Minibinder changes against type-4 uracil-DNA glycosylase from Pseudomonadota

Target sequence: MDNATRLQYLEAMGIDVWVPRRLPVAALPAVDEPENIGGAEDCRAMEDIASGAQAEIAAQSDPHKDAATHHSGEADFNDSSNVQRHLVLPSGVQAAPTASNAEQAWIKLQQQVAECRACGLCETRTQTVFGVGSHHASWMLIGEAPGQNEDLQGEPFVGKAGQLLNEMLRAIGLAREEVFIANVLKCRPPANRDPQAAEVAACHDFLRQQIALMQPKIILAVGRIAAQNLLNTQQPLAKLRGRLHSLENIPLVVVHHPAYLLRALTEKAKAWDDLQFALSVYQSLQEQ

Starting binder: MSEELIEKIKKDMKKKVTELDKEFIEKILELEDDDDEIEIVEEEDDDDDEEGVVVTFGDKQQEVPLDYLIRIFRAFREFRELILKFQ

Modelled complex:
Amino acid sequence: MDNATRLQYLEAMGIDVWVPRRLPVAALPAVDEPENIGGAEDCRAMEDIASGAQAEIAAQSDPHKDAATHHSGEADFNDSSNVQRHLVLPSGVQAAPTASNAEQAWIKLQQQVAECRACGLCETRTQTVFGVGSHHASWMLIGEAPGQNEDLQGEPFVGKAGQLLNEMLRAIGLAREEVFIANVLKCRPPANRDPQAAEVAACHDFLRQQIALMQPKIILAVGRIAAQNLLNTQQPLAKLRGRLHSLENIPLVVVHHPAYLLRALTEKAKAWDDLQFALSVYQSLQEQ
Amino acid sequence: MSEELIEKIKKDMKKKVTELDKEFIEKILELEDDDDEIEIVEEEDDDDDEEGVVVTFGDKQQEVPLDYLIRIFRAFREFRELILKFQ
């Protein structure tokens, strides 16, 4: 089959969804393909563009698990009497009190992360990658770990995946500077390998403190590794997307990693569905 | 009524994305390197999403171009803003 015929074939099938796929042979894409000519046209149609078909079982908002004592003897004190508590000011310890104290806690956390040697990654990193963006942001994005560019620059998501992430955020009306972006690990694993459980366990408390200081309204778990670590599950990404989760009593939505989109021609519509689902979750929180 | 309009807008978005995909494929086909053929292989790096398709451009290129993906998400933004205008 010459190139002209191949081009017509790709064009005839080549609305992005119906691309013939090769059998999953041991011939990894090290394209020594001597015999790919016109072979095997038997491919499955893949037309999931319109079908981010996630059942939105907006089930588990935690807030009501508590006050379900309505019928158990609550006479109707529920409304107006609660409103008068404005006279009872103060119980709170004013511990997280002023902007100055919160700012000092944030600066101290940055220092602790920068100096951390709690796991072996401190021996191979160039520097830690704390996170970037507004620590008053409503949206927090959490990825897996720093890559090579992030390790060198000290900032998360700065490579091609980061540029795409910025555009994905703009597509839902957010600027990179309006959100906070961080990773499960603050240090780059050698050779960009996956995080190890011991490394996550040693590093976990920094992320928890960031969440506690920021109080975001919504968390996006970016990609499978981040989602599995944050939710403490081994379920595949397909089972985690399109569902509402919770971390530290904050709504969490799982989205495709932008680096995956740079490798997978047909997955951009699913990523768009993830972003729209995240927006719908956020908007429902505003409406209550 | 507005549900019908929203569905029309969604269909137009899908058509625009399809046009961008065709434009991308045509640019790949215009690149003339006799050692490089267009090859479509299964994505291998993220096992939980086994339906991905990778377009190989040259021996070493297994990435979707960043500029193309940026244009896709700009199209998504444009049509989302249009839907909001009619809600």
């Amino acid at each position: 089959m010459d190139n002209a015929t191949r081009l017509q074939y790709l064009e005839a099938m080549g609305i992005d969804v119906w691309v013939p796929r090769r059998l999953p042979v041991a011939a990894l894409p090290a394209v020594d393909e001597p015999e790919n000519i016109g072979g095997a046209e038997d491919c499955r149609a893949m037309e999931d563009i319109a079908s981010g078909a996630q059942a939105e079982i907006a089930a588990q908002s935690d807030p009501h698990k508590d006050a379900a004592t309505h019928h158990s003897g609550e006479a109707d004190f529920n409304d107006s009497s609660n409103v008068q508590r404005h006279l009872v000011l103060p119980s709170g310890v004013q511990a997280a009190p002023t902007a100055s104290n919160a700012e000092q806690a944030w600066i101290k956390l940055q220092q602790q992360v920068a100096e951390c040697r709690a796991c072996g990654l401190c021996e191979t990193r160039t520097q830690t990658v704390f996170g970037v963006g507004s620590h008053h942001a409503s949206w927090m994005l959490i990825g897996e770990a720093p890559g090579q560019n992030e390790d060198l620059q000290g900032e998360p998501f700065v490579g091609k995946a980061g540029q795409l992430l910025n555009e994905m955020l703009r597509a839902i009306g957010l600027a990179r500077e309006e959100v906070f972006i961080a990773n499960v690990l603050k240090c780059r694993p050698p050779a960009n390998r996956d995080p190890q459980a011991a490394e996550v366990a040693a590093c976990h408390d920094f992320l928890r403190q960031q969440i506690a200081l920021m109080q975001p309204k919504i968390i996006l778990a970016v990609g499978r590794i981040a989602a599995q670590n944050l939710l403490n599950t081994q379920q595949p990404l397909a089972k985690l997307r399109g569902r509402l989760h919770s971390l530290e009593n904050i709504p969490l939505v799982v989205v495709h990693h932008p680096a995956y989109l740079l490798r997978a021609l047909t997955e951009k519509a699913k990523a768009w569905d993830d972003l729209q689902f995240a927006l719908s979750v956020y908007q429902s929180l505003q409406e209550q | 009524m507005s549900e019908e309009l929203i569905e029309k807008i969604k269909k137009d978005m899908k058509k625009k994305v399809t046009e961008l995909d065709k434009e991308f494929i045509e640019k790949i086909l215009e690149l003339e390197d006799d050692d490089d053929e267009i090859e479509i292989v299964e994505e291998e790096d993220d096992d939980d999403d086994e339906e991905g398709v990778v377009v190989t451009f040259g021996d070493k290129q297994q990435e979707v171009p960043l500029d193309y993906l940026i244009r896709i998400f700009r199209a998504f933004r444009e049509f989302r803003e249009l839907i909001l205008k009619f809600q």

All structures and effects on binding described here are computed, not measured.

Round 1. The binder receives Glu44→Asp, Gln62→Ala and Leu69→Phe. Binding-wise, the variant is predicted to be badly impaired, with no reliable pose, so the starting design remains the incumbent. Only Leu69 had steady contacts, lying against target Leu164, Leu261, Leu262 and Lys268. A rigid ring may not fit there, though this change is not tested alone.

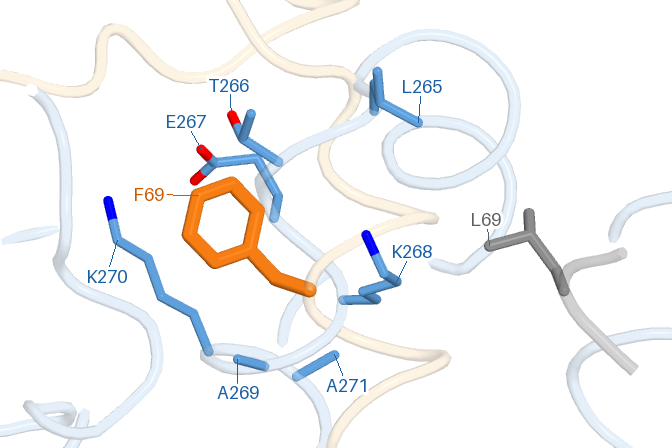
Leu69→Phe overlaid near target Leu265 and Lys268, with the old side chain gray, the new one orange and target residues blue. The close-ups each come from a single predicted structure, whose polar contacts are dashed; the text follows the consensus of the predictions, so the two can differ.

Round 2. With Val55→Met, Ile70→Leu and Phe79→Tyr, predicted binding improves greatly, and all three are carried forward. Strand residue Val55 touched target Leu265; methionine instead reaches Tyr9 and Met13 and forms a backbone hydrogen bond with Arg263. Helix residue 70 keeps target Glu167 and adds Leu164, while position 79 has no steady contact either way. Broader hydrophobic packing plausibly helps, but the pose also shifts, trading contacts elsewhere, so no single change earns the credit.

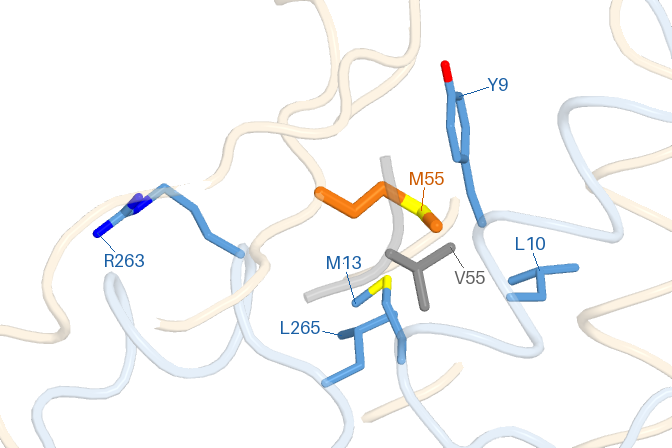
Val55→Met with target Tyr9, Met13, Arg263 and Leu265.

Round 3. I'd call Ile40→Trp with Phe76→Leu a heavy loser for predicted binding. No dependable pose emerges. Strand residue Ile40 rested on target Tyr9, and helix residue Phe76 on Met46 and Trp272. Crowding at the first site or a lost aromatic contact at the second could be responsible.

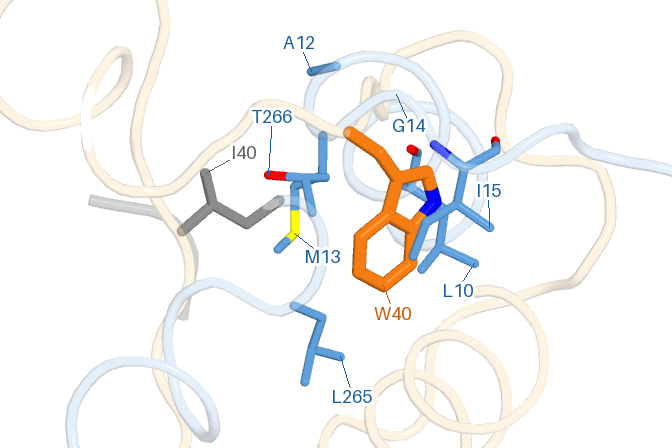
Ile40→Trp overlaid near target Leu10, Ala12 and Met13.

Round 4. Binding-wise, the Leu31→Asp, Asp33→Glu variant is predicted to be impaired. Both loop positions disengage: Leu31 had a backbone hydrogen bond to target Arg6, and Asp33 touched Met1. The pose shifts, and binder Met55 loses its bond to target Arg263. Aspartate retains the same backbone groups, so any effect at 31 is probably indirect, through loop shape.

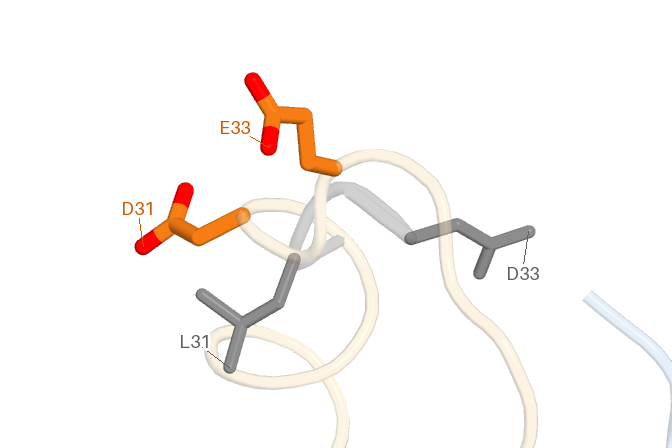
Leu31→Asp and Asp33→Glu overlaid, with no target residue close enough to draw.

Round 5. After Leu69→Asp, Leu70→Thr and Phe76→Met, modelled binding deteriorates sharply. No pose is trustworthy. The leucines together covered target Leu164, Leu261, Leu262 and Leu265, a greasy surface that short polar side chains should suit poorly. Losing the ring beside target Trp272 may add to the cost.

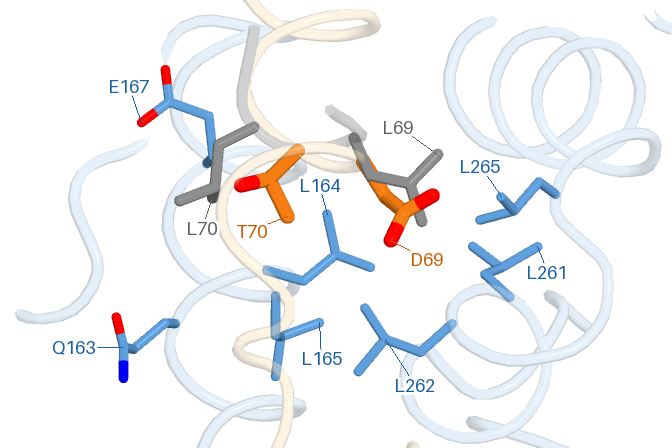
Leu69→Asp and Leu70→Thr overlaid near target Leu164, Glu167 and Leu262.

Round 6. I'd call Leu31→Trp with Leu69→Asp a big loser for computed binding. The binder adopts a different pose, with Trp31 lacking the bond to target Arg6. Asp69 forms a salt bridge with target Lys268 and still touches Leu262, but gives up Leu164, Leu261 and Leu265. The charge pair seemingly cannot replace that packing, although position 31 may share the blame.

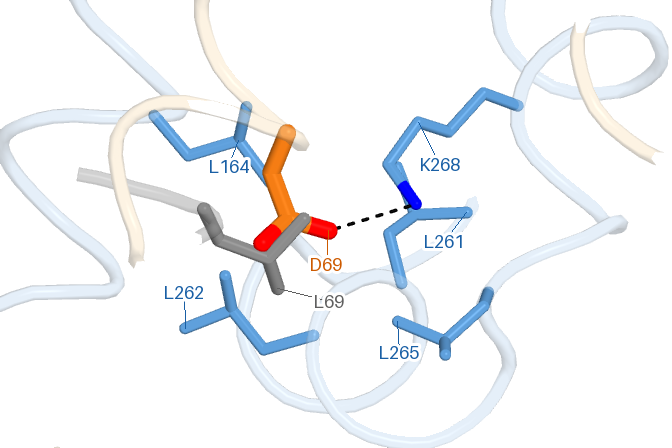
Leu69→Asp with target Leu164, Leu261, Leu262, Leu265 and Lys268.

Round 7. Binding-wise, the Glu7→Lys, Leu31→Ser variant is expected to be impaired. Position 7, in the first helix, has no steady contact before or after. Ser31 loses the bond to target Arg6, and in the shifted pose binder Ile25 leaves target Leu10 and Ile15. Leu31 may help position this part of the binder, as every replacement so far breaks that bond.

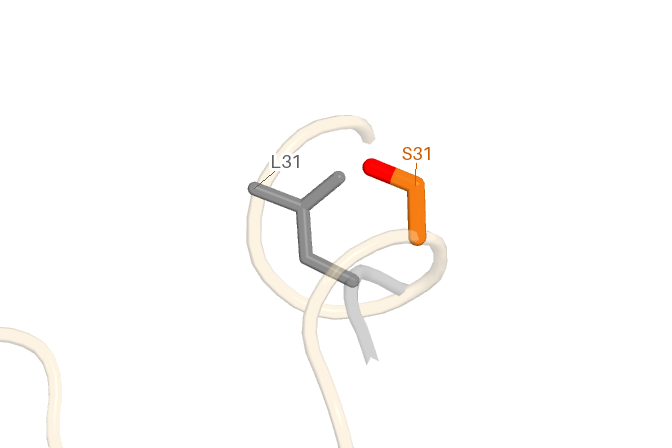
Leu31→Ser overlaid, with no target residue within drawing range.

Round 8. Following Glu7→Lys, Ile25→Val and Glu32→Ile, predicted binding deteriorates severely. The complex cannot be placed with confidence. Of these positions, only Ile25 in the first helix steadily met the target, at Leu10 and Ile15. Shortening it could loosen that packing, but the other changes remove negative charge and might affect the fold.

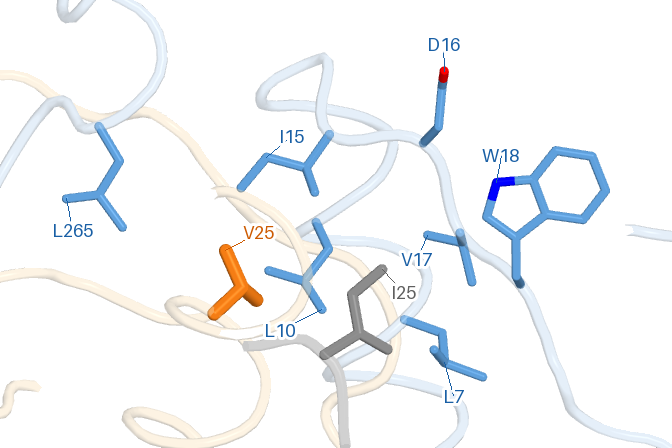
Ile25→Val overlaid near target Leu10, Ile15 and Val17.

Round 9. I'd call Asp33→Glu with Phe76→Ser a major loser in the predictions. There is no reliable pose. Asp33 touched only target Met1, whereas Phe76 lay against Met46 and Trp272. Small, polar serine cannot supply a comparable surface, making it the likelier cause.

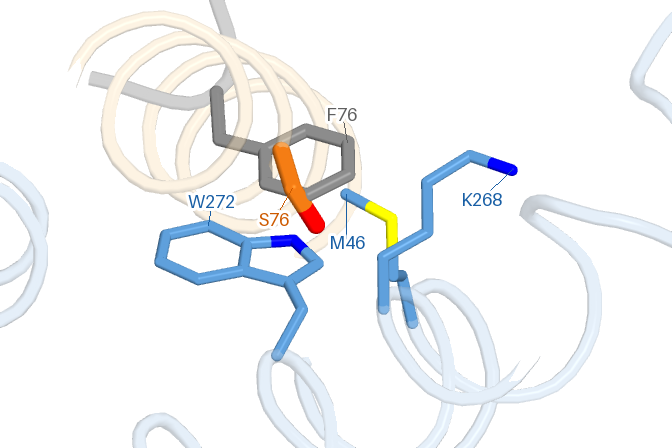
Phe76→Ser overlaid near target Met46, Lys268 and Trp272.

Round 10. Binding-wise, the Asp49→Gly, Met55→Leu, Tyr68→Leu variant is modelled as strongly impaired. Its placement is uncertain. Loop residue Asp49 touched target Pro236, Met55 reached Tyr9 and Met13, and helix residue Tyr68 lay against Leu265 and Lys268, hydrogen bonding to the latter. Leucine has neither methionine's reach nor tyrosine's hydroxyl, and glycine loosens loops, so any of these could matter.

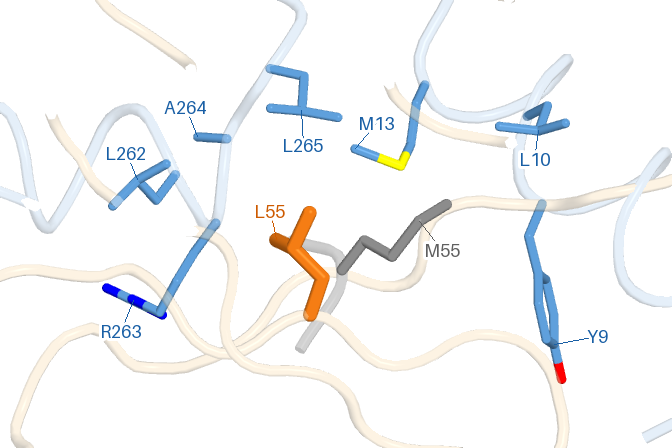
Met55→Leu overlaid near target Tyr9, Met13 and Arg263.

Round 11. With Asp45→Ile and Phe73→Trp, computed binding deteriorates substantially. Ile45 loses the loop's hydrogen bond to target Tyr260, now only grazing it. Trp73 keeps phenylalanine's target partners, Leu164, Glu167, Met168, Trp272 and Leu275, and adds Ala171 and Ala271. Yet the pose shifts and binder Met55 loses its bond to target Arg263. The larger ring may displace the helix, or the lost loop bond may be the problem.

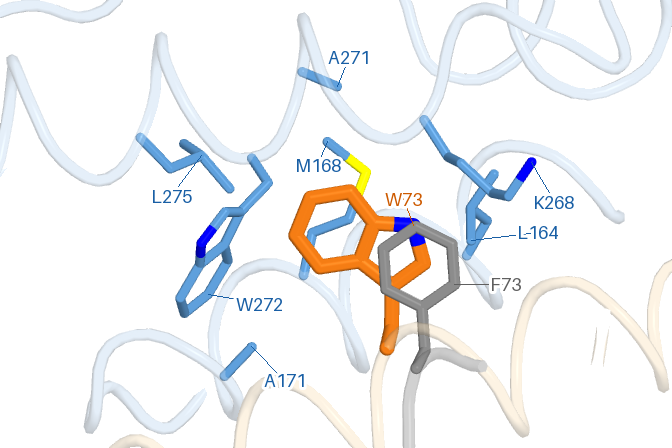
Phe73→Trp overlaid among target Leu164, Met168, Ala171, Trp272 and Leu275.

Round 12. I'd call Lys11→Leu, Ile40→Leu and Leu70→Arg together about neutral for predicted binding, and the incumbent stays. Position 11 makes no steady contact, while Leu40 keeps target Tyr9 and adds Gln8. Arg70 trades target Leu164 for a salt bridge with Glu167, but sits near the like-charged Arg170. These gains and costs may cancel.

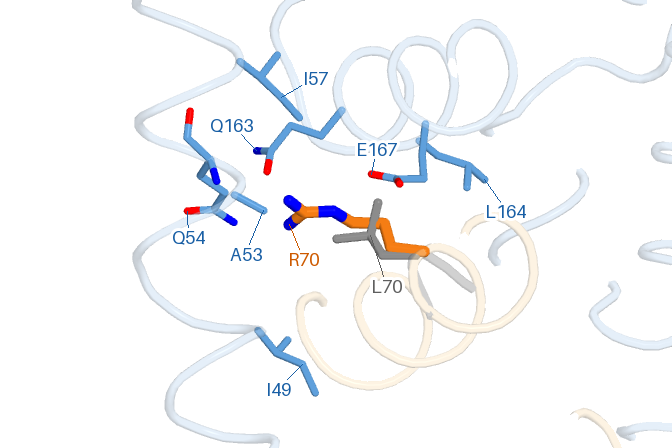
Leu70→Arg overlaid near target Gln163, Leu164 and Glu167.

Round 13. Binding-wise, the Lys11→Tyr, Asp33→Met, Phe76→Trp variant is predicted to be essentially unchanged and is not kept. Tyr11 picks up target Ile37 and Gly38, Met33 leaves Met1, and Trp76 retains Trp272 while exchanging Met46 for Lys268. Unlike the leucine, methionine and serine variants, this one preserves a ring at 76, suggesting that aromatic character matters there.

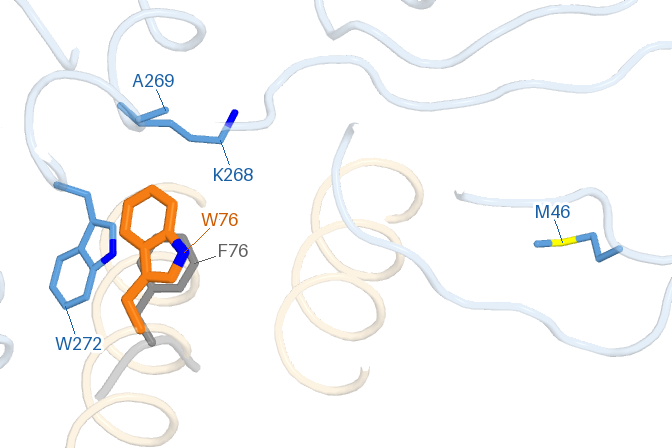
Phe76→Trp with target Met46, Lys268 and Trp272.

Round 14. After Lys14→Arg and Met55→Gln, predicted binding deteriorates. The pose is different. Lys14 only brushed target Cys43, whereas arginine forms a salt bridge with Asp273. Gln55 keeps the backbone bond to target Arg263 and hydrogen bonds to the Leu265 backbone, but abandons Tyr9 and Met13. The new polar contacts apparently do not repay the lost hydrophobic ones.

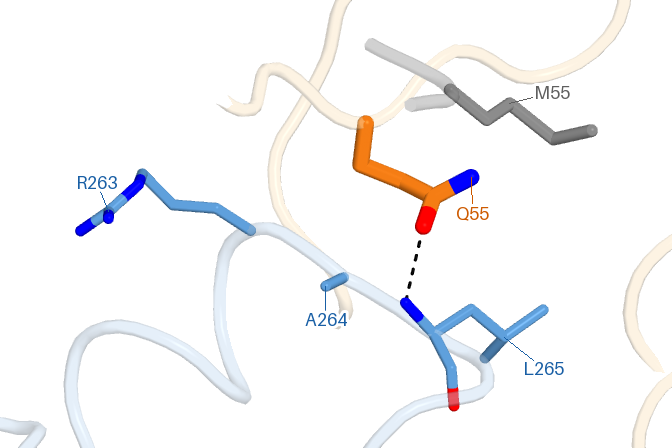
Met55→Gln overlaid near target Arg263, Ala264 and Leu265.

Round 15. I'd call Met13→Asp with Arg80→Leu a heavy loser for modelled binding. No credible pose results. Binder Met13 scarcely reached target Met46, while Arg80 lay along Ile172 and Trp272. Leucine may be too short there, or aspartate may destabilize the first helix.

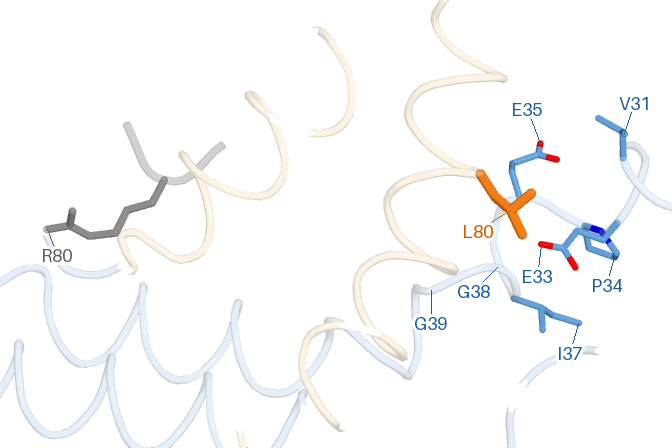
Arg80→Leu overlaid near target Glu33, Pro34, Glu35 and Ile37.

Round 16. Binding-wise, the Thr18→Lys, Pro65→Ala variant is predicted to be improved, and it becomes the incumbent. Position 18 has no steady contact in either form, and Ala65 touches target Leu265 as proline did. The pose shifts: binder Phe57 gains target Leu265, while binder Glu43 loses its salt bridge with target Arg263. Local contacts do not explain the gain, though both new residues generally favor helices.

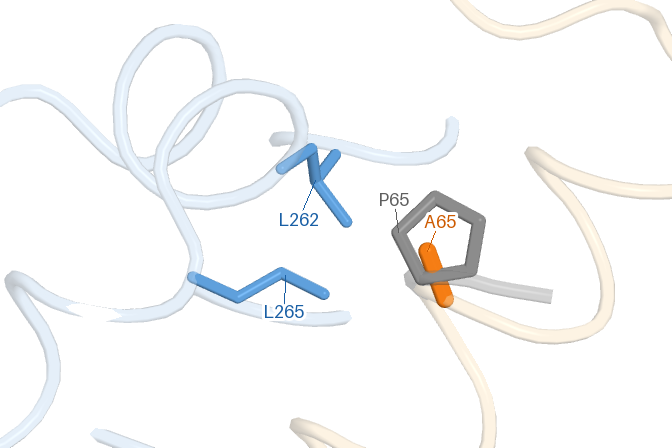
Pro65→Ala with target Leu262 and Leu265.

The best design carries Thr18→Lys, Val55→Met, Pro65→Ala, Ile70→Leu and Phe79→Tyr. Its modelled interface is confident, and its predicted binding is far better than the starting design's.

Final binder: MSEELIEKIKKDMKKKVKELDKEFIEKILELEDDDDEIEIVEEEDDDDDEEGVVMTFGDKQQEVALDYLLRIFRAFREYRELILKFQ

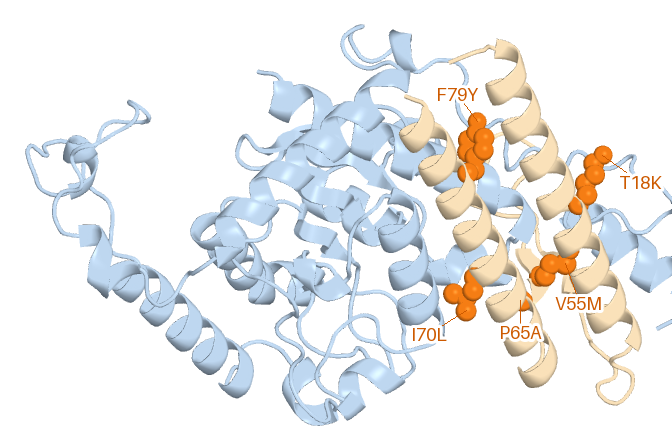
The final complex, with the target pale blue, the binder pale orange and side chains that differ from the start as orange spheres.

The predictions favor a binder helix with a hydrophobic face: leucine at 69 against target Leu164, Leu261, Leu262 and Leu265, phenylalanine at 73 against Met168 and Leu275, and an aromatic ring at 76 against Trp272. Around it, binder Glu63 pairs with target Lys160, binder Arg74 with target Glu167, and binder Tyr68 with target Lys268, while binder Arg80 lies along target Trp272. Position 70 appears to accept leucine or arginine.

The target's N-terminal segment is best served by nonpolar side chains: flexible methionine at binder 55 for Tyr9 and Met13, isoleucine or leucine at 40 for Tyr9, and isoleucine at 25 for Ile15. The predictions disfavor variants that put polar residues at 55 or 69, enlarge 40, 69 or 73, remove the ring at 76, or replace Leu31. Since changes always come in groups, each of these preferences remains an inference.